How do you cover a protein surface where greasy side chains lie right beside charged ones? Burying hydrocarbon releases water, which is favorable, but burying a charge without a partner is costly. That was the problem posed by our target, a phage protein, or possibly one domain of it.

The target sequence: MESIDQLYSVFQELVAMSSGVDTVILADQGLDAPTGLYATYKPIPIRAYGWSQRQRELIVATEEADLALGQWQDLRETVSTSVEFMVSVDTFNEGADTAIMRLHNANFRQPVSEFLYRNQIAWRHVSACRNLTEIIQADIQPRWQADIYLFIEHTISYELLRAAGFHVQLN

The starting design, a 71-residue minibinder: HSGLTQPELEGNLANAIIMILMALREGTDSDRTVIYKFDRVIEAAREAGEPEIAAEYARLKEEWIRARRAQ

Folding the sequences together gives this model.
């Protein structure tokens, strides 16, 4: 995983294929609740492990601000780490119970296992499913919840050379 | 000194970085919490002996604050 946007897209797709739910949205975004069966996901990093790889490379400046400063070769540092995530999944409305239960052993289904392999994801465990249906609310809305535990290889990149040559000497 | 090993200090730094990146992506944290998460990266970077990373995130923090004040 090389960007935070890719990370969120990967989690969304994994939840969709693991649960069988077509409508999967990031939790707590203030969006109107979809009608029909849907799921929300909330990724939570638990811990990261030290650098597994560190590399530096010369790059051509690509930002508009960098072009205004002139044409320098930037130095980019890339580090890779393994990050343990818990992905909190809630499913809502008709079919929520079946959808949340499908998360268990989803990694044995070939489309899911191929997706995990392609994205360098290690499936660890899924928590017990919890029924959160309306016990707290006046209205009845089926709601189920479980947590998916994963390891993901994540890459952090940053530019070391932003100013014309002077930044290098200050490092 | 924290008494942690270098891999543990690097792990703390990596976790802090992912936390701030995710906070910026989700947009649900208060400004105070975002600033705290930036400061956690800067501190963890210094503890891990990564002054270049600390400087980068200090710069990013200042840019973020400036952008928020302009709104």
């Amino acid at each position: 995983m090389e960007s935070i946007d890719q990370l969120y897209s990967v989690f969304q797709e994994l939840v969709a294929m693991s649960s069988g739910v077509d409508t999967v949205i990031l939790a707590d975004q203030g969006l109107d609740a979809p009608t029909g069966l849907y799921a929300t996901y909330k990724p939570i990093p638990i811990r990261a492990y030290g650098w597994s790889q560190r590399q530096r490379e010369l790059i051509v400046a690509t930002e508009e601000a960098d072009l205004a400063l002139g044409q320098w070769q930037d130095l980019r540092e890339t580090v890779s780490t393994s990050v343990e995530f818990m992905v909190s999944v809630d499913t809502f409305n008709e079919g929520a119970d079946t959808a949340i239960m499908r998360l268990h052993n989803a990694n044995f289904r070939q489309p899911v296992s191929e997706f995990l392999y392609r994205n360098q994801i290690a499936w660890r465990h899924v928590s017990a499913c919890r029924n959160l249906t309306e016990i707290i609310q006046a209205d009845i809305q089926p709601r189920w919840q479980a947590d998916i535990y994963l390891f993901i290889e994540h890459t952090i990149s940053y530019e070391l050379l932003r100013a014309a040559g002077f930044h290098v000497q200050l490092n | 000194h924290s008494g942690l090993t270098q891999p543990e200090l690097e792990g703390n730094l990596a976790n802090a970085i992912i936390m701030i990146l995710m906070a910026l992506r989700e947009g649900t944290d208060s400004d105070r919490t975002v600033i705290y998460k930036f400061d956690r990266v800067i501190e963890a970077a210094r503890e891990a002996g990564e002054p270049e990373i600390a400087a980068e995130y200090a710069r990013l923090k200042e840019e973020w604050i400036r952008a928020r004040r302009a709104q």

Nothing here was tested at the bench: the structures and every effect on binding came from a model.

The binder laid its first helix across the target's strands, reaching from target W51 at one end to target I4 and Y8 at the other. A script chose the mutations, always in the binder, and each candidate was built from and compared with the incumbent, the best design up to that point.

## Candidate 1

We began with L13→P, A14→S and Y57→E. L13 and A14 both rested on the target's W51, and A14 also on its T81, while Y57 had no steady partner. Computed binding fell steeply, and the starting design stayed. The model could not place this binder with confidence. Proline lacks the backbone NH that a helix needs, so it was the natural suspect, though it came with company.

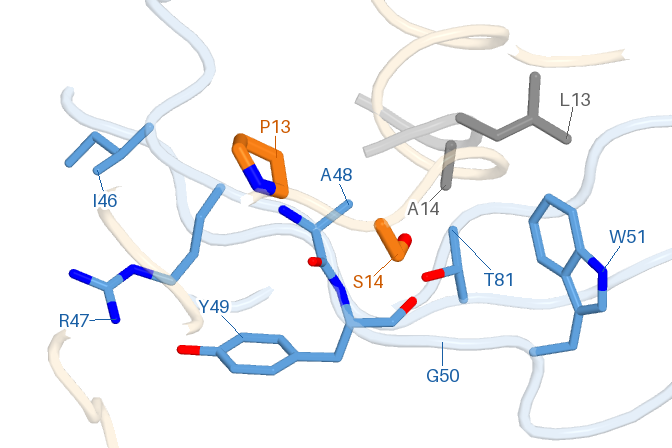
A14→S and L13→P near target W51 and T81, overlaid on the earlier pose, with old side chains gray, new ones orange and target residues blue. These views use one predicted model apiece and draw its polar contacts as dashes; the description keeps to bonds found in a majority of the models.

## Candidate 2

Next came L13→I, at that same contact with target W51, and E56→I, at a third-helix position with no consistent target contact. The pair was predicted to be harmless, but no better, and was not kept. I13 still touched W51, and I56 reached the target's Y158 and L160. Binder I18 also picked up target V83, and binder E52 paired with target R56. Why these additions brought no gain, the contacts did not say.

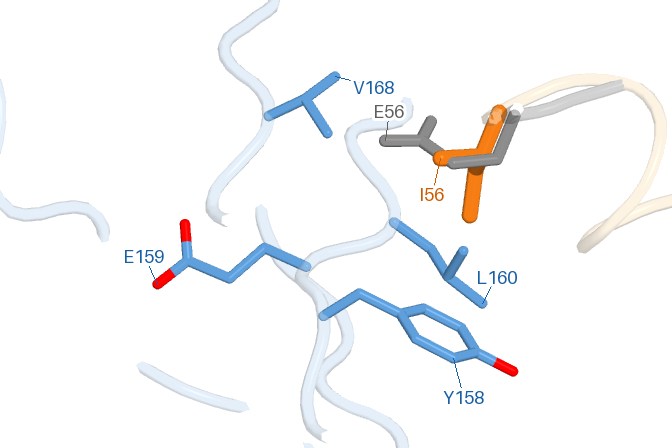
E56→I beside target Y158 and L160.

## Candidate 3

Here the mutations were E10→F and M19→K. E10 had lain against target W51 and hydrogen-bonded to its backbone, and M19 had leaned on target P45. By the model, this candidate was far less likely to bind. The pose shifted: F10 met W51 without the hydrogen bond, K19 only grazed P45, and binder E26 stopped packing against target K42. Putting a charge beside a nonpolar proline ring may have been part of the cost.

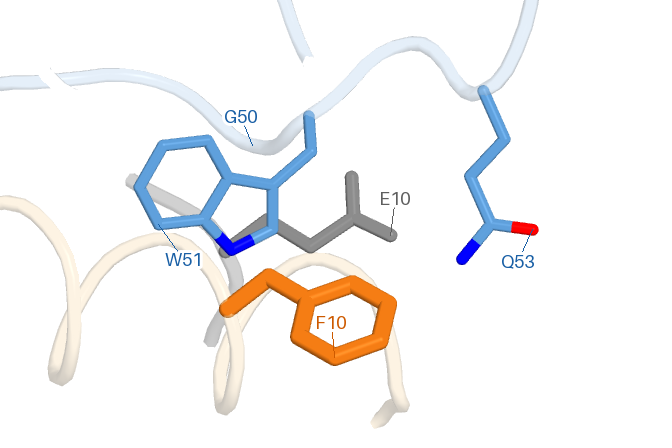
E10→F near target G50, W51 and Q53.

## Candidate 4

Now consider E10→A, I17→V and M22→F. Besides E10's hold on target W51, these involved I17, lying on target I156, and M22, nestled among the target's I4, Y8, P43, P45 and F85. The combination was predicted to be severely damaging, and no reliable pose emerged. Two side chains had been shortened, and a rigid ring may have fitted poorly where methionine could bend.

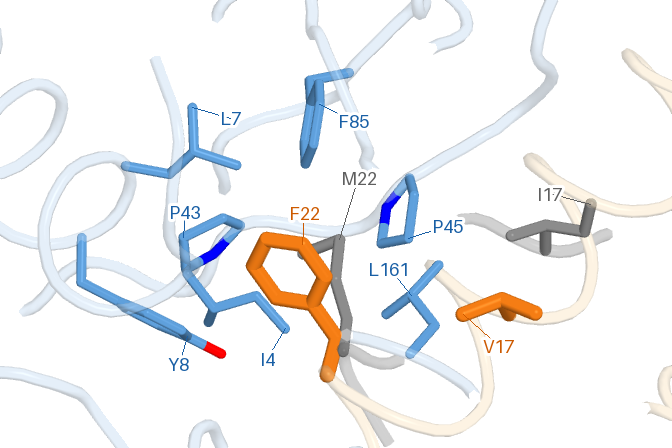
M22→F and I17→V, with target I4, Y8, P43, P45 and F85.

## Candidate 5

R25→W was paired with Y57→F. R25 had stretched over the target's I4 and Y8 and formed a salt bridge with its D5, whereas Y57 made no lasting contact. Computed binding dropped sharply, leaving no trustworthy placement. Perhaps tryptophan's double ring was too bulky here, or the change at 57 disturbed the binder itself.

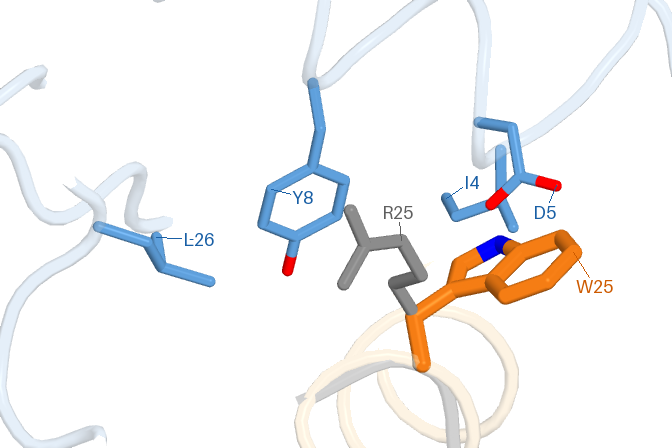
R25→W near target I4, D5 and Y8, overlaid on the earlier pose.

## Candidate 6

Then we had E26→N and T28→G. Binder E26 packed against target Y8 and K42, hydrogen-bonding to the tyrosine and pairing its charge with the lysine. Binder T28, in a loop, touched target D28. These mutations were predicted to be very harmful, and the model found no convincing pose. Asparagine is shorter and neutral, so it could not have kept the salt bridge, and glycine may have loosened the loop.

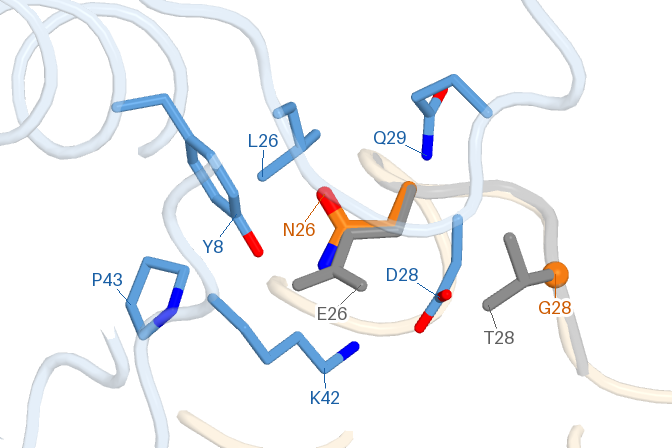
E26→N and T28→G near target Y8, D28 and K42, overlaid on the earlier pose.

## Candidate 7

E26→Y changed the same partner of target Y8 and K42, while R59→Y replaced a residue that merely brushed target R162. The model judged the result much less likely to bind and could not settle on a pose. Tyrosine can hydrogen-bond, but it offers a lysine no negative charge, which may have mattered.

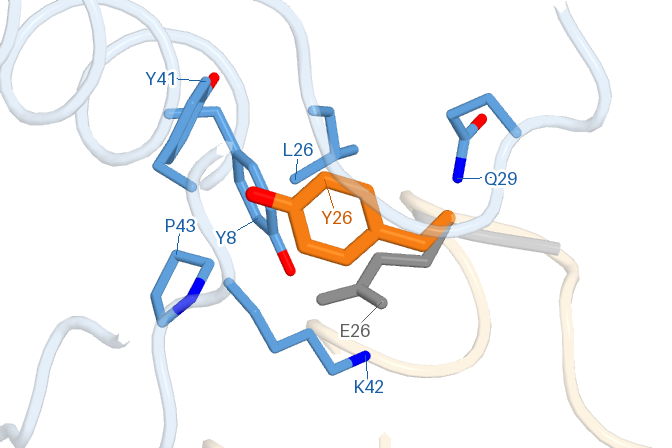
E26→Y near target Y8 and K42, overlaid on the earlier pose.

## Candidate 8

This candidate combined E26→W, again facing target Y8 and K42, with E52→T, which had only skimmed target L160. Down went computed binding, by a wide margin, with the placement left uncertain. The companion mutations had differed each time, so suspicion gathered on the loss of the glutamate at 26.

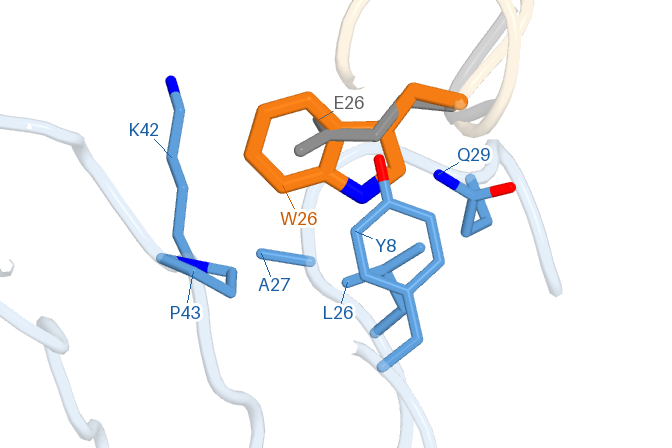
E26→W beside target Y8, Q29 and K42.

## Candidate 9

I18→M and M22→R sat a helical turn apart. I18 had rested on target P45 and H154, and M22 in the neighboring hollow lined by target I4, Y8 and F85. The predicted damage was large, and no dependable pose was found. Arginine would have brought a charge into mostly nonpolar surroundings, a plausible cause, although the change at 18 could also have contributed.

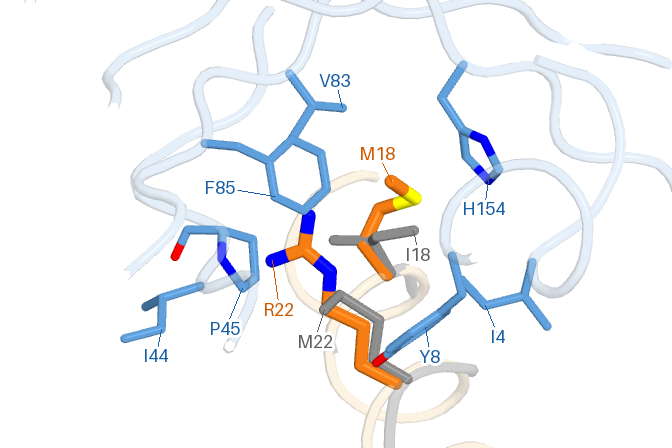
M22→R and I18→M near target P45, F85 and H154, overlaid on the earlier pose.

## Candidate 10

What about I18→L with R25→Y? The first altered the contact with target P45 and H154, the second the contact with target I4, D5 and Y8. This binder was far less likely to bind, by the model, which could not position it reliably. Leucine branches differently from isoleucine, and tyrosine gives up a salt bridge, so either might have been responsible.

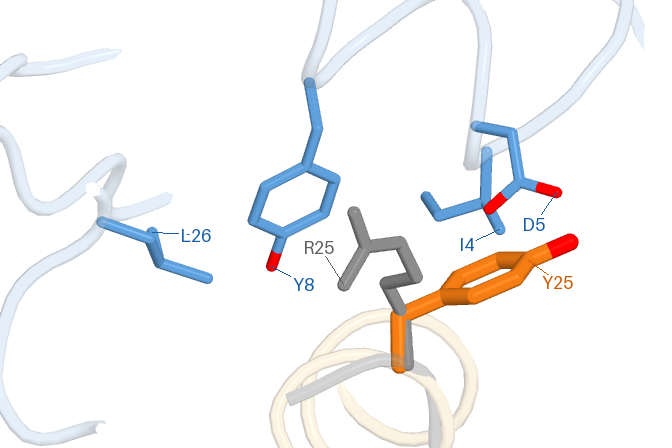
R25→Y near target I4, D5 and Y8, overlaid on the earlier pose.

## Candidate 11

I17→Q, E26→I and I53→L arrived together. I17 had touched target I156, E26 target Y8 and K42, and I53 target Y158. They were predicted to be strongly harmful, with no credible pose, so the starting design remained the incumbent. A polar group now stood at a greasy contact and a greasy group at a polar one, probably a mismatch on both sides.

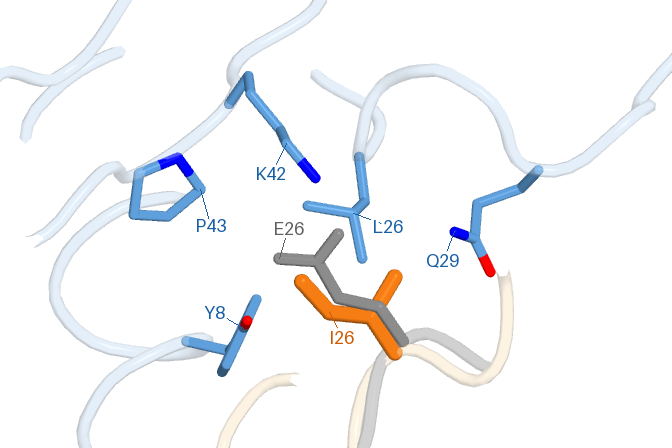
E26→I near target Y8 and K42, overlaid on the earlier pose.

## Candidate 12

The next set was E10→Q, N15→F and R25→Y. E10 had held target W51, N15 had hovered at the edge of the target strand from P45 to A48, and R25 had lain over target I4 and Y8, paired with D5. Computed binding went up, and this became the incumbent.

In a shifted pose, F15 lay along that strand, and Y25 covered the target's I4, D5, Y8 and L26. Binder L24 and L60 reached target F166. Meanwhile Q10 lost its hydrogen bond, and binder L13 and A14 left W51. The surface buried by the new rings probably outweighed those losses, though no mutation was isolated. Notice that R25→Y had also been in candidate 10: either I18→L was the trouble there, or the tyrosine needed these companions.

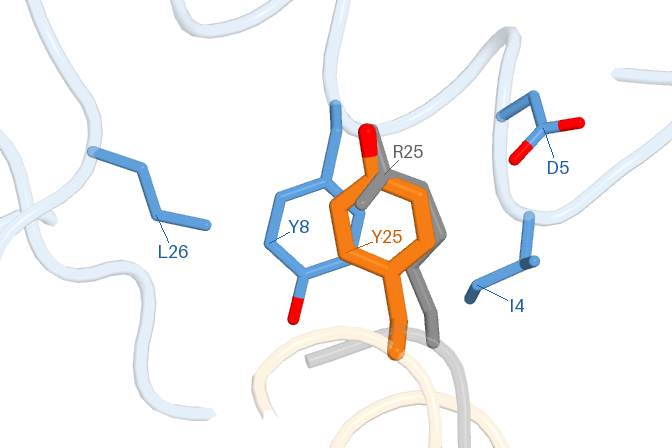
R25→Y among target I4, D5, Y8 and L26.

## Candidate 13

On that background came P7→E and A14→V. P7 had scarcely reached target S52, and A14 only grazed target T81 and I156. The pair was predicted to be advantageous and was carried forward as the new incumbent.

The pose moved again. V14 sat among the target's A48, W51, T81 and I156, and E7 met its G50. Binder Q10 now hydrogen-bonded to the W51 backbone, although binder L24 let go of target F166. Valine plausibly filled space that alanine had left empty, while removing proline may have steadied the helix.

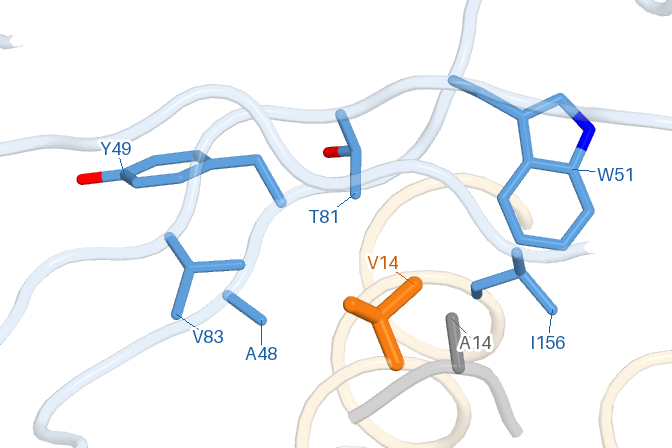
A14→V among target A48, W51, T81 and I156.

## Candidate 14

Then came Q10→H, I18→P and E26→Y. Q10 had held target G50 and W51, and I18 lay on target P45, F85 and H154. E26 was bonded to target Y8 and K42 and, through a backbone hydrogen bond, to Q29. Computed binding plunged, and the pose could not be determined with confidence. A mid-helix proline and a lost salt bridge were both likely liabilities.

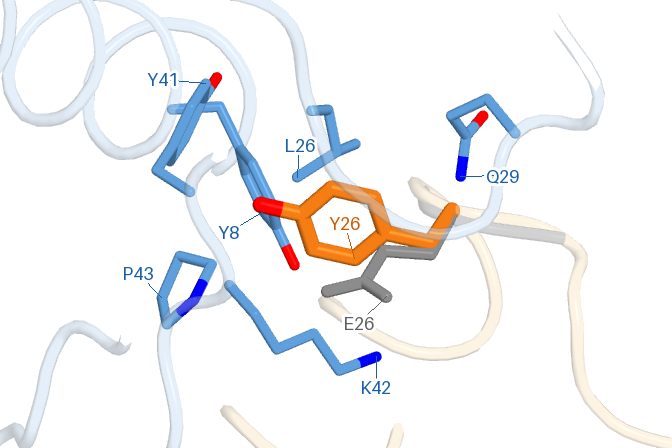
E26→Y near target Y8, Q29 and K42, overlaid on the earlier pose.

## Candidate 15

Y25→Q and E26→D changed neighbors, one covering target I4, D5, Y8 and L26, the other linked to target Y8, Q29 and K42. The model predicted great harm. The binder moved, with Q25 landing on target A48 and D26 hydrogen-bonding to target S52, far from their former partners. Aspartate kept the charge but had less reach, and glutamine offered no ring, so this end of the helix may have lost its anchorage.

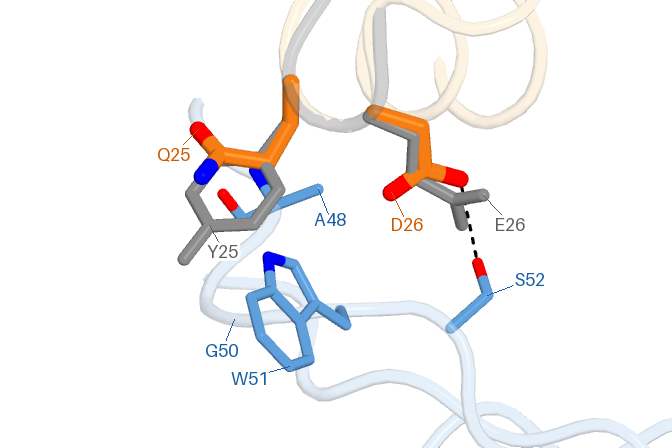
E26→D and Y25→Q near target A48 and S52, with the old binder overlaid on the new pose.

## Candidate 16

With V14→W and Y25→V, one side chain grew and another shrank. V14 had sat among target A48, W51, T81 and I156, and Y25 over target I4, D5, Y8 and L26. Binding became much less likely, by the model. In the altered pose, W14 lay on target V79, T81, I156 and Y158, V25 retained only I4 and Y8, and binder Q10 lost its hydrogen bond. Tryptophan seemed too large for valine's niche, and valine too small to replace a ring.

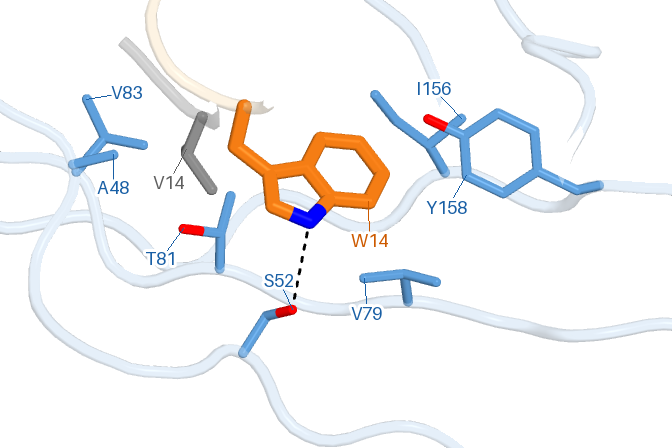
V14→W beside target V79, T81, I156 and Y158.

## Candidate 17

Q10→N shortened the amide bonded to the backbone of target W51, and Y25→F removed the hydroxyl from the ring over target I4, D5, Y8 and L26. These were predicted to be tolerated, with binding about level, and the incumbent stayed. N10 kept the hydrogen bond and F25 the same partners, suggesting that the hydroxyl was dispensable. As the pose shifted, binder E50 gained a hydrogen bond to target Y158, while binder V14 lost target T81 and I156, perhaps an even trade.

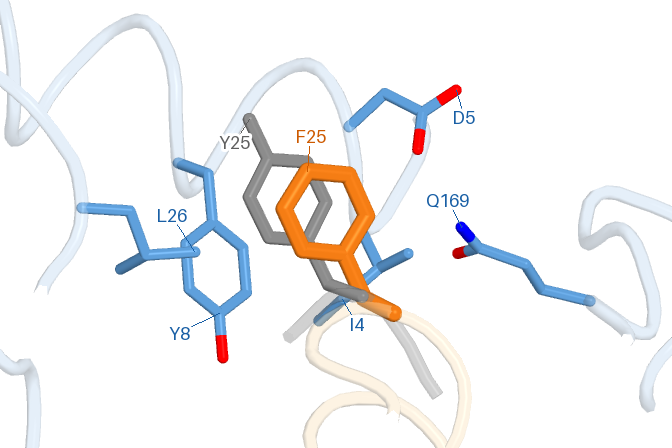
Y25→F among target I4, D5, Y8 and L26.

## Candidate 18

E7→Q, I18→Q and E52→A replaced residues that had touched, respectively, target G50, the patch of target P45, F85 and H154, and target L160. The trio was predicted to be highly damaging and gave no secure pose. An amide in a largely nonpolar patch was the likeliest cause, though not a proven one.

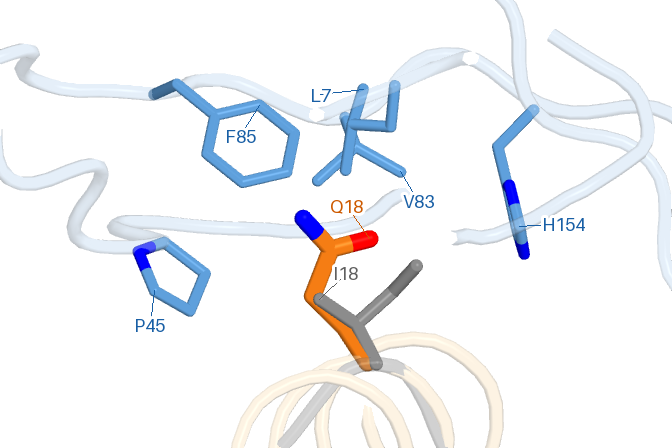
I18→Q near target P45, F85 and H154, overlaid on the earlier pose.

## What the target asked for

The best design was candidate 13, carrying P7→E, E10→Q, A14→V, N15→F and R25→Y. It had a confidently modelled interface and was predicted to be far more likely to bind than the start.

Its sequence: HSGLTQEELQGNLVFAIIMILMALYEGTDSDRTVIYKFDRVIEAAREAGEPEIAAEYARLKEEWIRARRAQ

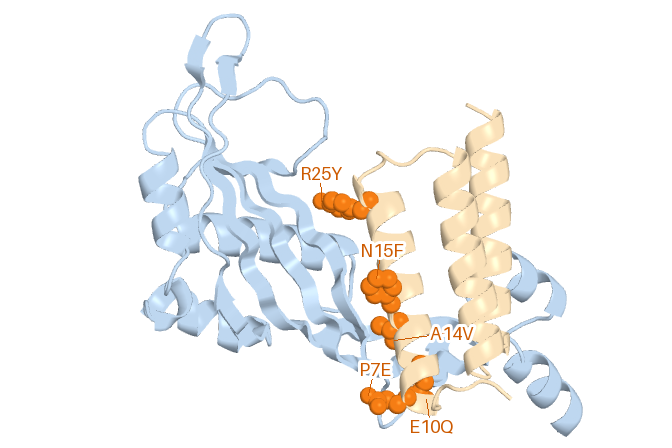
The whole final complex, with the target pale blue, the binder pale orange and the side chains that differ from the start as orange spheres.

So what did the predictions favor? Along the binder's first helix, they favored a nonpolar center: isoleucine at 18 and flexible methionine at 22 over target P45 and F85, flanked by I17, M19 and L21. They favored a compact valine at 14 beside target W51, phenylalanine at 15 along the target strand, and a single aromatic ring at 25 over target I4 and Y8.

The ends were polar. An amide at 10 could reach the backbone of target W51, and glutamate at 26 joined target Y8 and K42. Every candidate that replaced this glutamate did much worse in the predictions, even with aspartate. Outside that helix, binder E50 paired with target R54, and binder I53 rested on target Y158.

The predictions argued against proline in the middle of the helix, charges or amides in the nonpolar center, and tryptophan at 14, 25 or 26. Because mutations always came in groups, each of these preferences remained an inference.